# Fitting a nanobody to the β-sheet face of a cupin

An exposed β-sheet poses a particular chemical problem. Most of its backbone hydrogen bonds are already satisfied, so a binder must rely largely on side chains, covering nonpolar surface without stranding polar groups away from water. The target here, a cupin from Planctomycetota (possibly one domain of it), presents such a face. Every structure and outcome below reflects a computed view of the interface rather than a laboratory measurement.

Target sequence: MLSRTIYQDDQVKAVIFGFGQGQELSEHTASKPAMLFFVKGEASVGLGDDKKDAQAGSWVHMPAGLKHSIKAKTPVVMLLTLLK

Starting nanobody: QVQLVESGGGLVQAGGSLRLSCAASGSKNSRMLFGWYRQAPGKQRDFLAVILPKGGTIYADSVKGRFTISRDNAKNTAYLQMNSLKVEDTAVYYCAAYDLTGNARAYWGQGTQVTVSS

Predicted starting complex, target first:
């Protein structure tokens, strides 16, 4: 799994992630909301007790205070936007 | 809100070229990522290319070397140059944009048909 910050200012931080198939990103509950945009690939997204399937072009809002996780089903390119 | 309008699709013979355009309105594009996708009937949407605000690009392996994404920030427009077209490239082509501002929203165009005949 690789990541790079591609944009940051006083309001947002945007990080692009590369996942190999089967790789996971474990995230703890965050105090601020975040958004996911799946550029390429397919993934399972855990949001609290719910799971959602994501694919190329999917956009997912992660509310503040909600536990979340990501597991790549295929190689994935994903953009994470953290609101400050 | 951001609106995206694709253009440049049509009928082309195999081996030919087309240039797709995606004009964005309703936001400044200096903090916007653009992507191109396509969907053939009965298939899942395929990723083709993305261009980052500062010009970095990512391509699907299936189109690398044949397709080129570019952007013109003054015109708030992204482009997809498609060369050496194959019948397998026949699909509806969609522009997507992701606004990296505080809204952090994704926007989609309505699509433009590309048909490649043998």
């Amino acid at each position: 799994m690789l990541s790079r910050t591609i944009y940051q200012d006083d309001q947002v931080k945007a990080v692009i992630f590369g996942f190999g198939q089967g790789q996971e990103l474990s995230e703890h509950t965050a105090s601020k909301p975040a958004m996911l945009f799946f550029v390429k690939g397919e993934a399972s997204v855990g949001l609290g007790d719910d799971k959602k399937d994501a694919q190329a072009g999917s956009w997912v809002h992660m509310p503040a205070g909600l536990k979340h996780s990501i597991k790549a089903k295929t190689p994935v390119v994903m953009l994470l936007t953290l609101l400050k | 809100q951001v609106q995206l309008v694709e253009s440049g699709g049509g009928l082309v013979q195999a081996g030919g070229s087309l240039r797709l355009s995606c004009a964005a309105s309703g936001s400044k594009n200096s903090r916007m990522l653009f992507g191109w996708y396509r969907q053939a009937p009965g298939k899942q949407r395929d990723f083709l290319a993305v261009i980052l605000p500062k010009g970095g690009t990512i391509y699907a392996d299936s189109v690398k070397g044949r397709f080129t994404i570019s952007r013109d920030n003054a015109k708030n427009t992204a482009y997809l140059q498609m060369n050496s077209l194959k019948v397998e490239d026949t699909a509806v082509y969609y522009c997507a944009a992701y606004d990296l501002t505080g809204n952090a929203r994704a926007y989609w165009g309505q699509g433009t048909q590309v048909t490649v005949s043998s």

Residues are numbered sequentially along each chain, not by an antibody convention. Each mutant is made from, and compared with, the best design so far, and only improvements are carried forward.

## 1. p.Leu100Ala

Assuming the binder acquires p.Leu100Ala, the complex is predicted to be less stable. In CDR3, leucine rests against target Tyr7 and Leu79, whereas alanine only grazes target Tyr7, Val12, Ala14 and Thr81. A methyl group is probably too small to cover this patch.

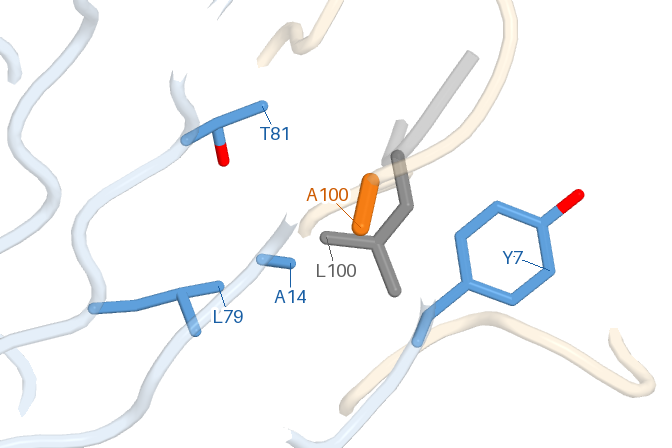
p.Leu100Ala is shown with the old side chain in gray, the new in orange, and target Tyr7, Ala14, Leu79 and Thr81 in blue. Dashes in these pictures mark polar contacts in a single prediction; the text follows the consensus of the predictions, so the two can differ.

## 2. p.Leu100Ile

The binder is modified through p.Leu100Ile, and its predicted affinity holds steady. Isoleucine keeps the contact with target Tyr7 and exchanges target Leu79 for Ala14. Nonpolar bulk seems to matter more here than exact shape. Leucine stays.

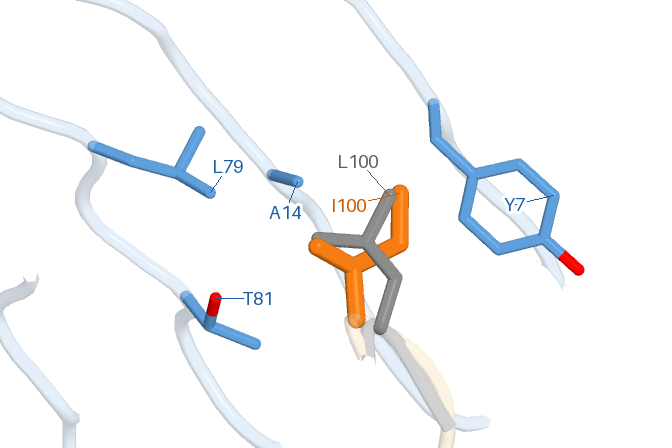
p.Leu100Ile is shown with target Tyr7, Ala14, Leu79 and Thr81.

## 3. p.Arg105Thr

Under p.Arg105Thr, interaction with the target is expected to be disfavoured. At this CDR3 position, arginine and threonine alike only brush target Trp59. The mutation removes a long, charged side chain, but the contacts do not explain the loss.

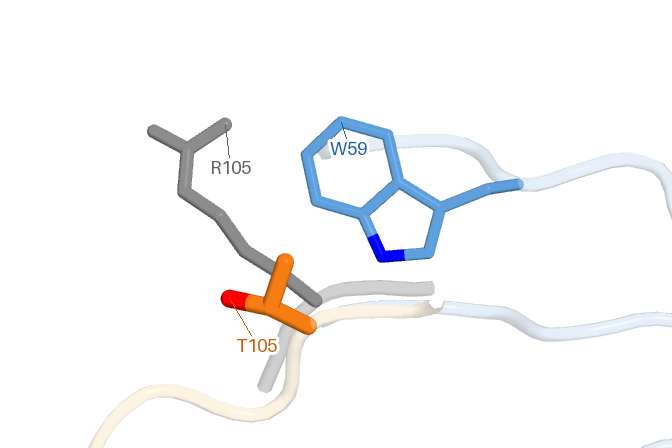
p.Arg105Thr is shown with target Trp59.

## 4. p.Tyr98Leu

With p.Tyr98Leu in place, the target is predicted to be engaged about as well as by the best design so far. In CDR3, tyrosine lies against target Phe37, Trp59 and Leu79 and hydrogen-bonds to target Thr81. Leucine retains only the Phe37 and Leu79 contacts, suggesting that well-placed hydrophobic bulk can stand in for the ring and hydroxyl. Tyrosine stays.

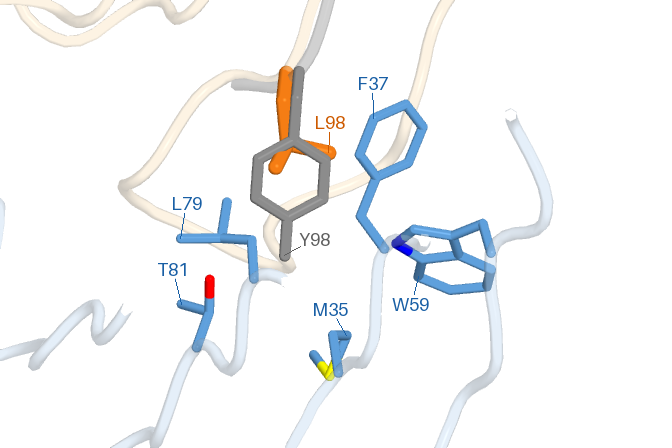
p.Tyr98Leu is shown with target Met35, Phe37, Trp59, Leu79 and Thr81.

## 5. p.Tyr98Met

If the binder acquires p.Tyr98Met, the modelled complex is less stable. Methionine meets target Phe37 and Trp59 but gives up target Leu79 and Thr81. Binder Ala104 also loses its backbone hydrogen bond to target Trp59, although binder Tyr37 gains contact with target Phe37. The flexible chain may support CDR3 less well than tyrosine or leucine does.

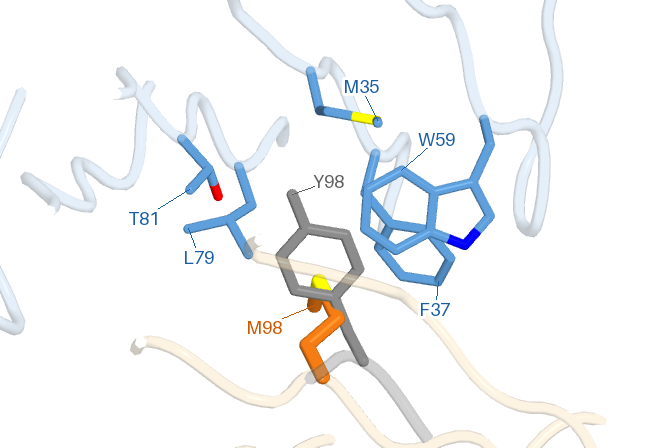
p.Tyr98Met is shown with target Met35, Phe37, Trp59, Leu79 and Thr81.

## 6. p.Leu33Gln

When the binder is modified through p.Leu33Gln, its predicted affinity falls sharply. This CDR1 leucine only skims target Phe37 and Leu79, yet with glutamine the binder cannot be placed reliably. A polar amide may be poorly tolerated beside these hydrophobic residues, or leucine may help to shape the binding loops.

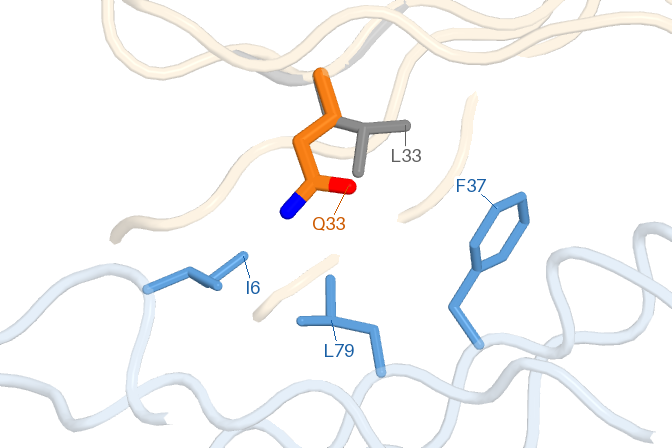
p.Leu33Gln is laid onto the earlier design's pose, with target Ile6, Phe37 and Leu79.

## 7. p.Val50Leu

In the p.Val50Leu mutant, the computed interaction is essentially unaffected. Either side chain at this CDR2 position sits against target Val39, so the extra carbon appears to fit without adding anything. Valine stays.

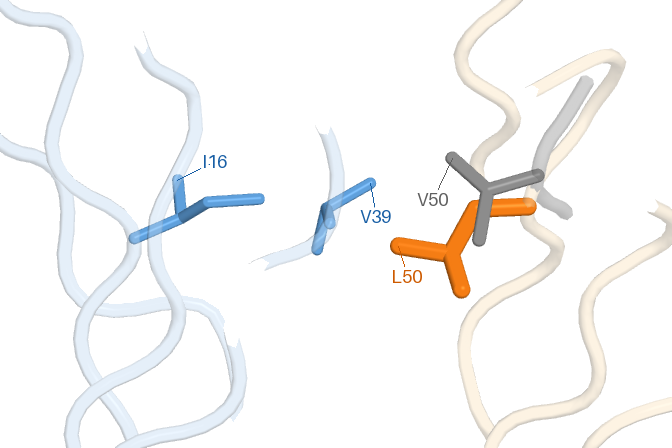
p.Val50Leu is shown with target Ile16 and Val39.

## 8. p.Ile58Val

With p.Ile58Val in place, predicted engagement is far poorer than for the best design so far. In CDR2, isoleucine reaches target Val77, while the shorter valine finds no lasting partner. Binder Tyr98 gains contact with target Met35, but binder Ala104 loses its backbone hydrogen bond to target Trp59, and binder Ala106 leaves target Phe37. Removing an anchor without replacing it may shift the whole binder.

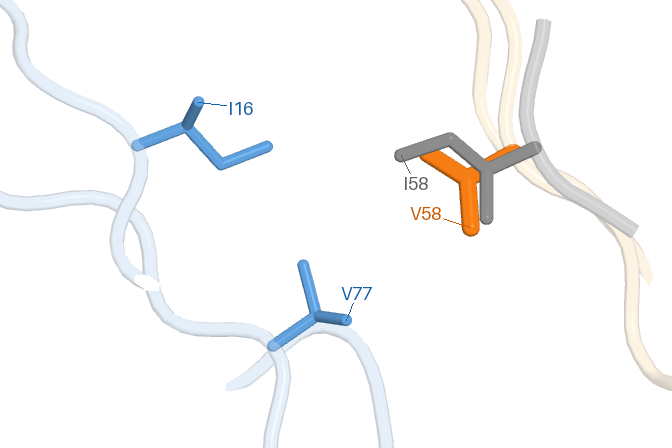
p.Ile58Val is shown with target Ile16 and Val77.

## 9. p.Tyr98Thr

Assuming the binder acquires p.Tyr98Thr, the complex is expected to be far less stable. No dependable binding arrangement emerges, so new contacts cannot be assigned. Short, polar and β-branched, threonine probably cannot replace tyrosine against target Phe37, Trp59 and Leu79.

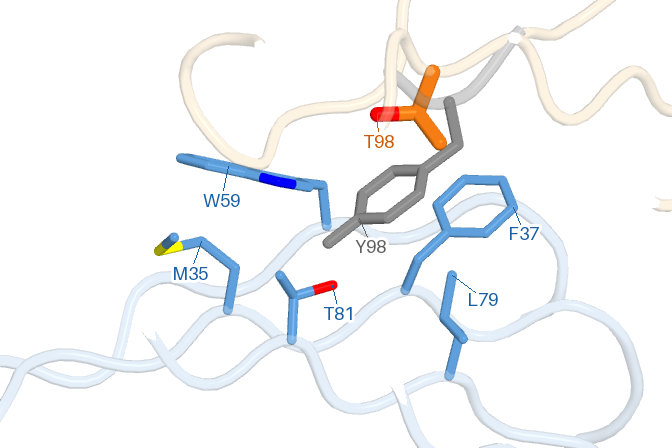
p.Tyr98Thr is laid onto the earlier design's pose, with target Met35, Phe37, Trp59, Leu79 and Thr81.

## 10. p.Ile58Asp

The binder is modified through p.Ile58Asp, and its predicted affinity rises. The nonpolar contact with target Val77 gives way to a salt bridge with target Lys40. Binder Leu33 also settles against target Leu79, and binder Gln44 hydrogen-bonds to target Glu42. Unlike valine, aspartate appears to supply a replacement anchor by pairing opposite charges. This mutant becomes the best design so far.

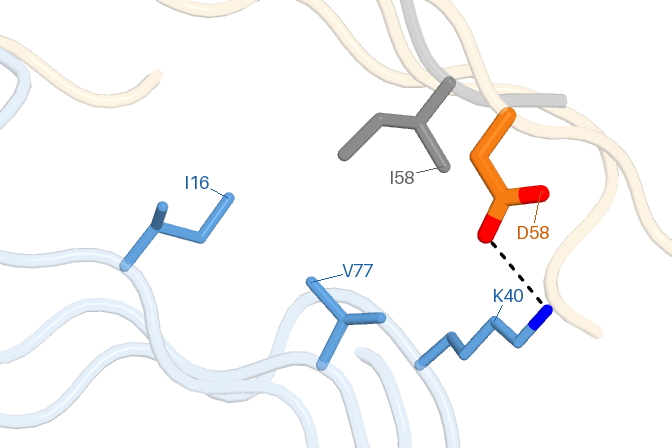
p.Ile58Asp is shown with target Ile16, Lys40 and Val77.

## 11. p.Ala106Leu

Under p.Ala106Leu, interaction with the target is predicted to be favoured. This CDR3 position contacts target Phe37 and Trp59 before and after, but leucine plausibly covers more of their aromatic surface. Elsewhere, binder Tyr59 gains a backbone hydrogen bond to target Lys40, while binder Leu33 eases away from target Leu79. The mutation is carried forward alongside p.Ile58Asp.

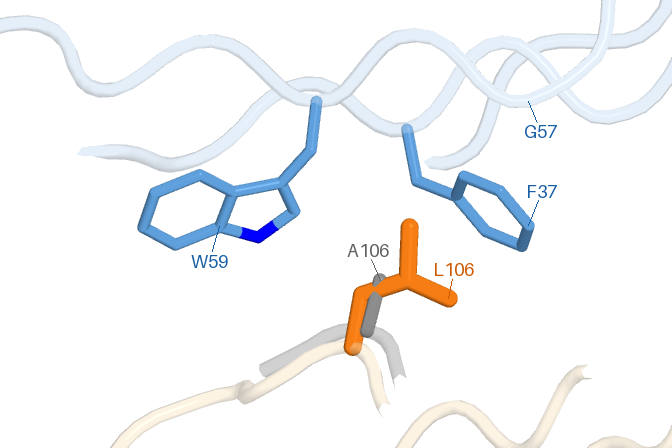
p.Ala106Leu is shown with target Phe37, Gly57 and Trp59.

## 12. p.Asn29Ser

With p.Asn29Ser in place, modelled engagement roughly matches that of the best design so far. Neither residue at this CDR1 position touches the target consistently, which probably explains the indifference. Asparagine stays.

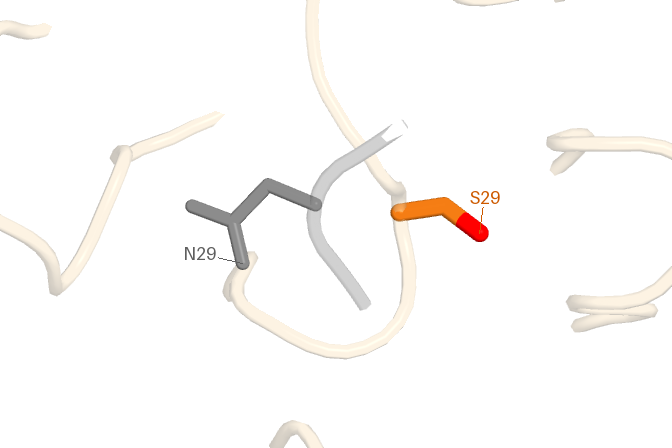
p.Asn29Ser is shown with the old binder laid onto the new pose and no target residue near enough to draw.

## 13. p.Tyr98Ser

Should the binder acquire p.Tyr98Ser, the computed complex is less stable. Serine loses target Phe37, Trp59 and Thr81 and scarcely reaches target Leu79, while binder Ala104 parts from target Met35. Lost hydrophobic bulk is again the likely cause. The penalty is milder than for threonine, although the parent designs differ.

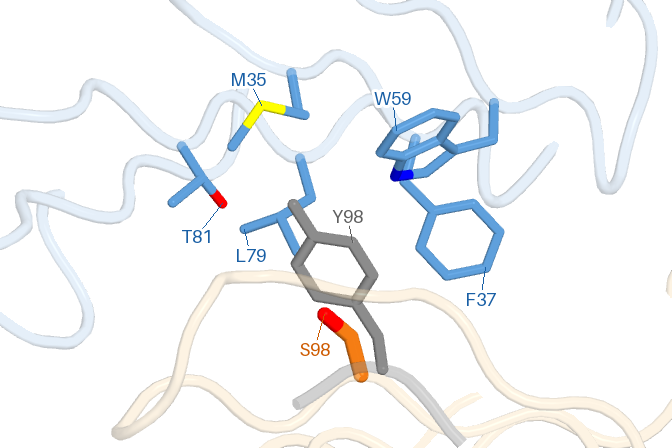
p.Tyr98Ser is shown with target Met35, Phe37, Trp59, Leu79 and Thr81.

## 14. p.Ala104Ser

Modifying the binder through p.Ala104Ser leaves its predicted affinity about level. In CDR3, alanine touches target Met35 and Thr81 and makes a backbone hydrogen bond to target Trp59. Serine keeps only the Thr81 contact, so the other interactions appear dispensable in this setting. Alanine stays.

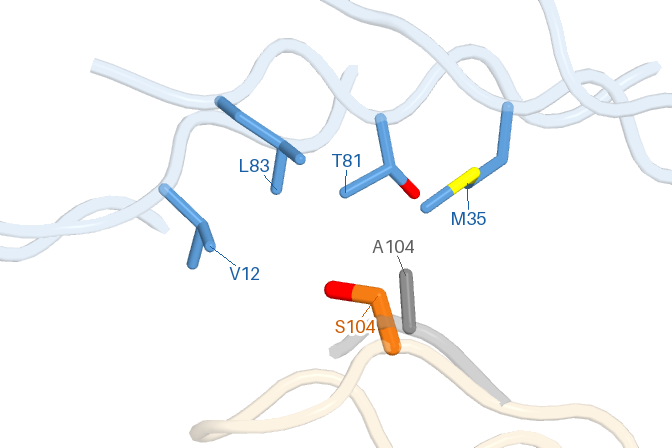
p.Ala104Ser is shown with target Val12, Met35, Thr81 and Leu83.

## 15. p.Tyr98Arg

Under p.Tyr98Arg, interaction with the target is expected to be strongly disfavoured. The binder no longer has a credible modelled placement. Arginine is large, but it would bring a charge to tyrosine's place among target Phe37, Trp59 and Leu79, where shedding water is probably too costly.

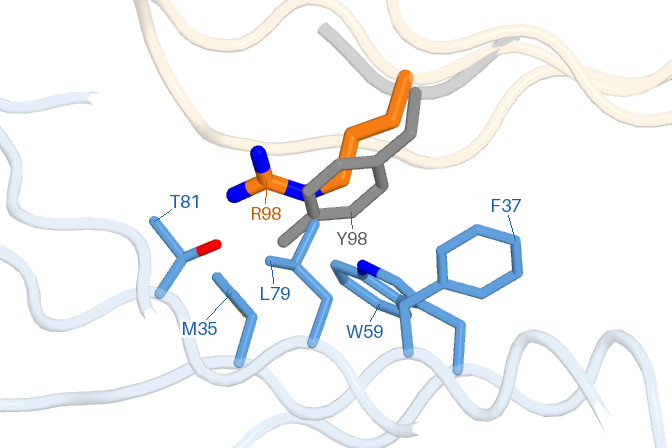
p.Tyr98Arg is laid onto the earlier design's pose, with target Met35, Phe37, Trp59, Leu79 and Thr81.

## 16. p.Leu100Met

With p.Leu100Met in place, the target is predicted to be held about as well as by the best design so far. Leucine now contacts target Ile6, Tyr7 and Leu79, and methionine keeps these while adding target Ala14. As with isoleucine, comparable nonpolar bulk seems sufficient. Leucine stays.

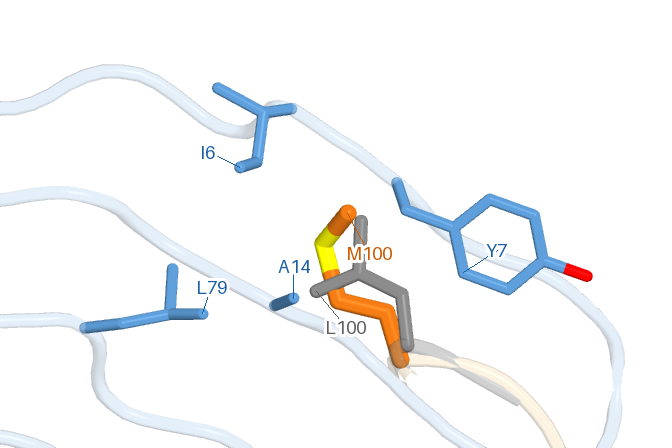
p.Leu100Met is shown with target Ile6, Tyr7, Ala14 and Leu79.

## 17. p.Leu33Phe

Assuming the binder acquires p.Leu33Phe, the modelled complex is far less stable. Where leucine lightly touches target Phe37 and Leu79, phenylalanine presses against target Ile6 and Leu79, and binder Tyr59 loses its backbone hydrogen bond to target Lys40. The ring may wedge the surfaces apart. Together with the glutamine result, this suggests limits on both size and polarity.

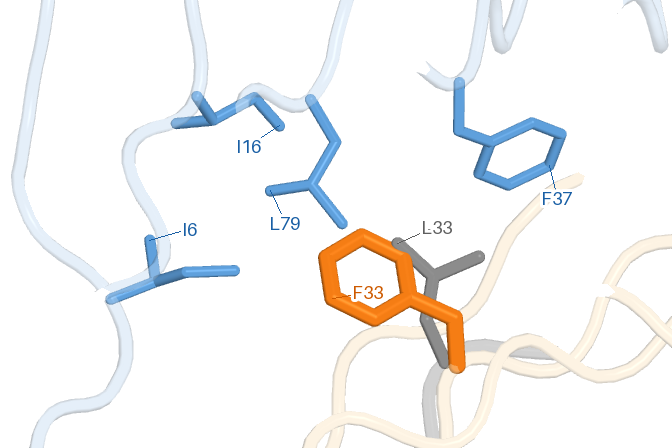
p.Leu33Phe is shown with target Ile6, Ile16, Phe37 and Leu79.

## The resulting design and the target's preferences

The best design overall combines p.Ile58Asp and p.Ala106Leu. It is predicted to bind far better than the starting nanobody, with moderate confidence in the modelled interface.

Final sequence: QVQLVESGGGLVQAGGSLRLSCAASGSKNSRMLFGWYRQAPGKQRDFLAVILPKGGTDYADSVKGRFTISRDNAKNTAYLQMNSLKVEDTAVYYCAAYDLTGNARLYWGQGTQVTVSS

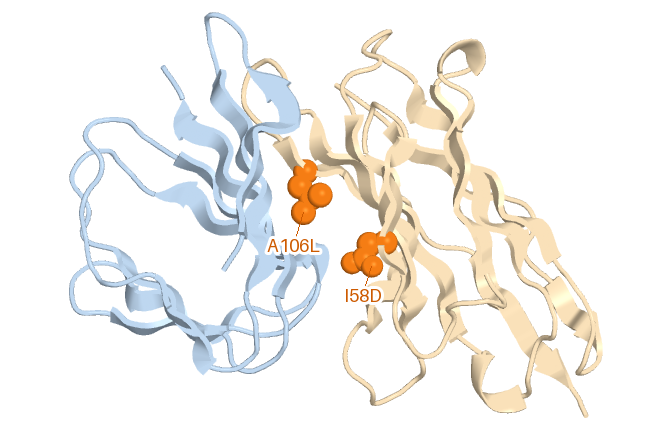
The final complex shows the target in pale blue, the binder in pale orange, and the side chains from p.Ile58Asp and p.Ala106Leu as orange spheres.

The predictions favour a CDR3 that covers the sheet with hydrophobic side chains. Around target Phe37, Trp59 and Leu79, this means tyrosine or leucine at binder position 98 and leucine over alanine at 106. Against target Tyr7, binder position 100 accepts leucine, isoleucine or methionine. In CDR2, aspartate is preferred at 58, opposite target Lys40, and valine or leucine serves at 50. The binder's framework residues Tyr37, Phe47 and Trp108 also line the interface, though their preferences are untested.

The predictions disfavour serine, threonine, arginine or methionine at binder position 98, alanine at 100 and valine at 58. They also favour keeping binder Leu33 over glutamine or phenylalanine, and Arg105 over threonine, even though both make only light contact with the target.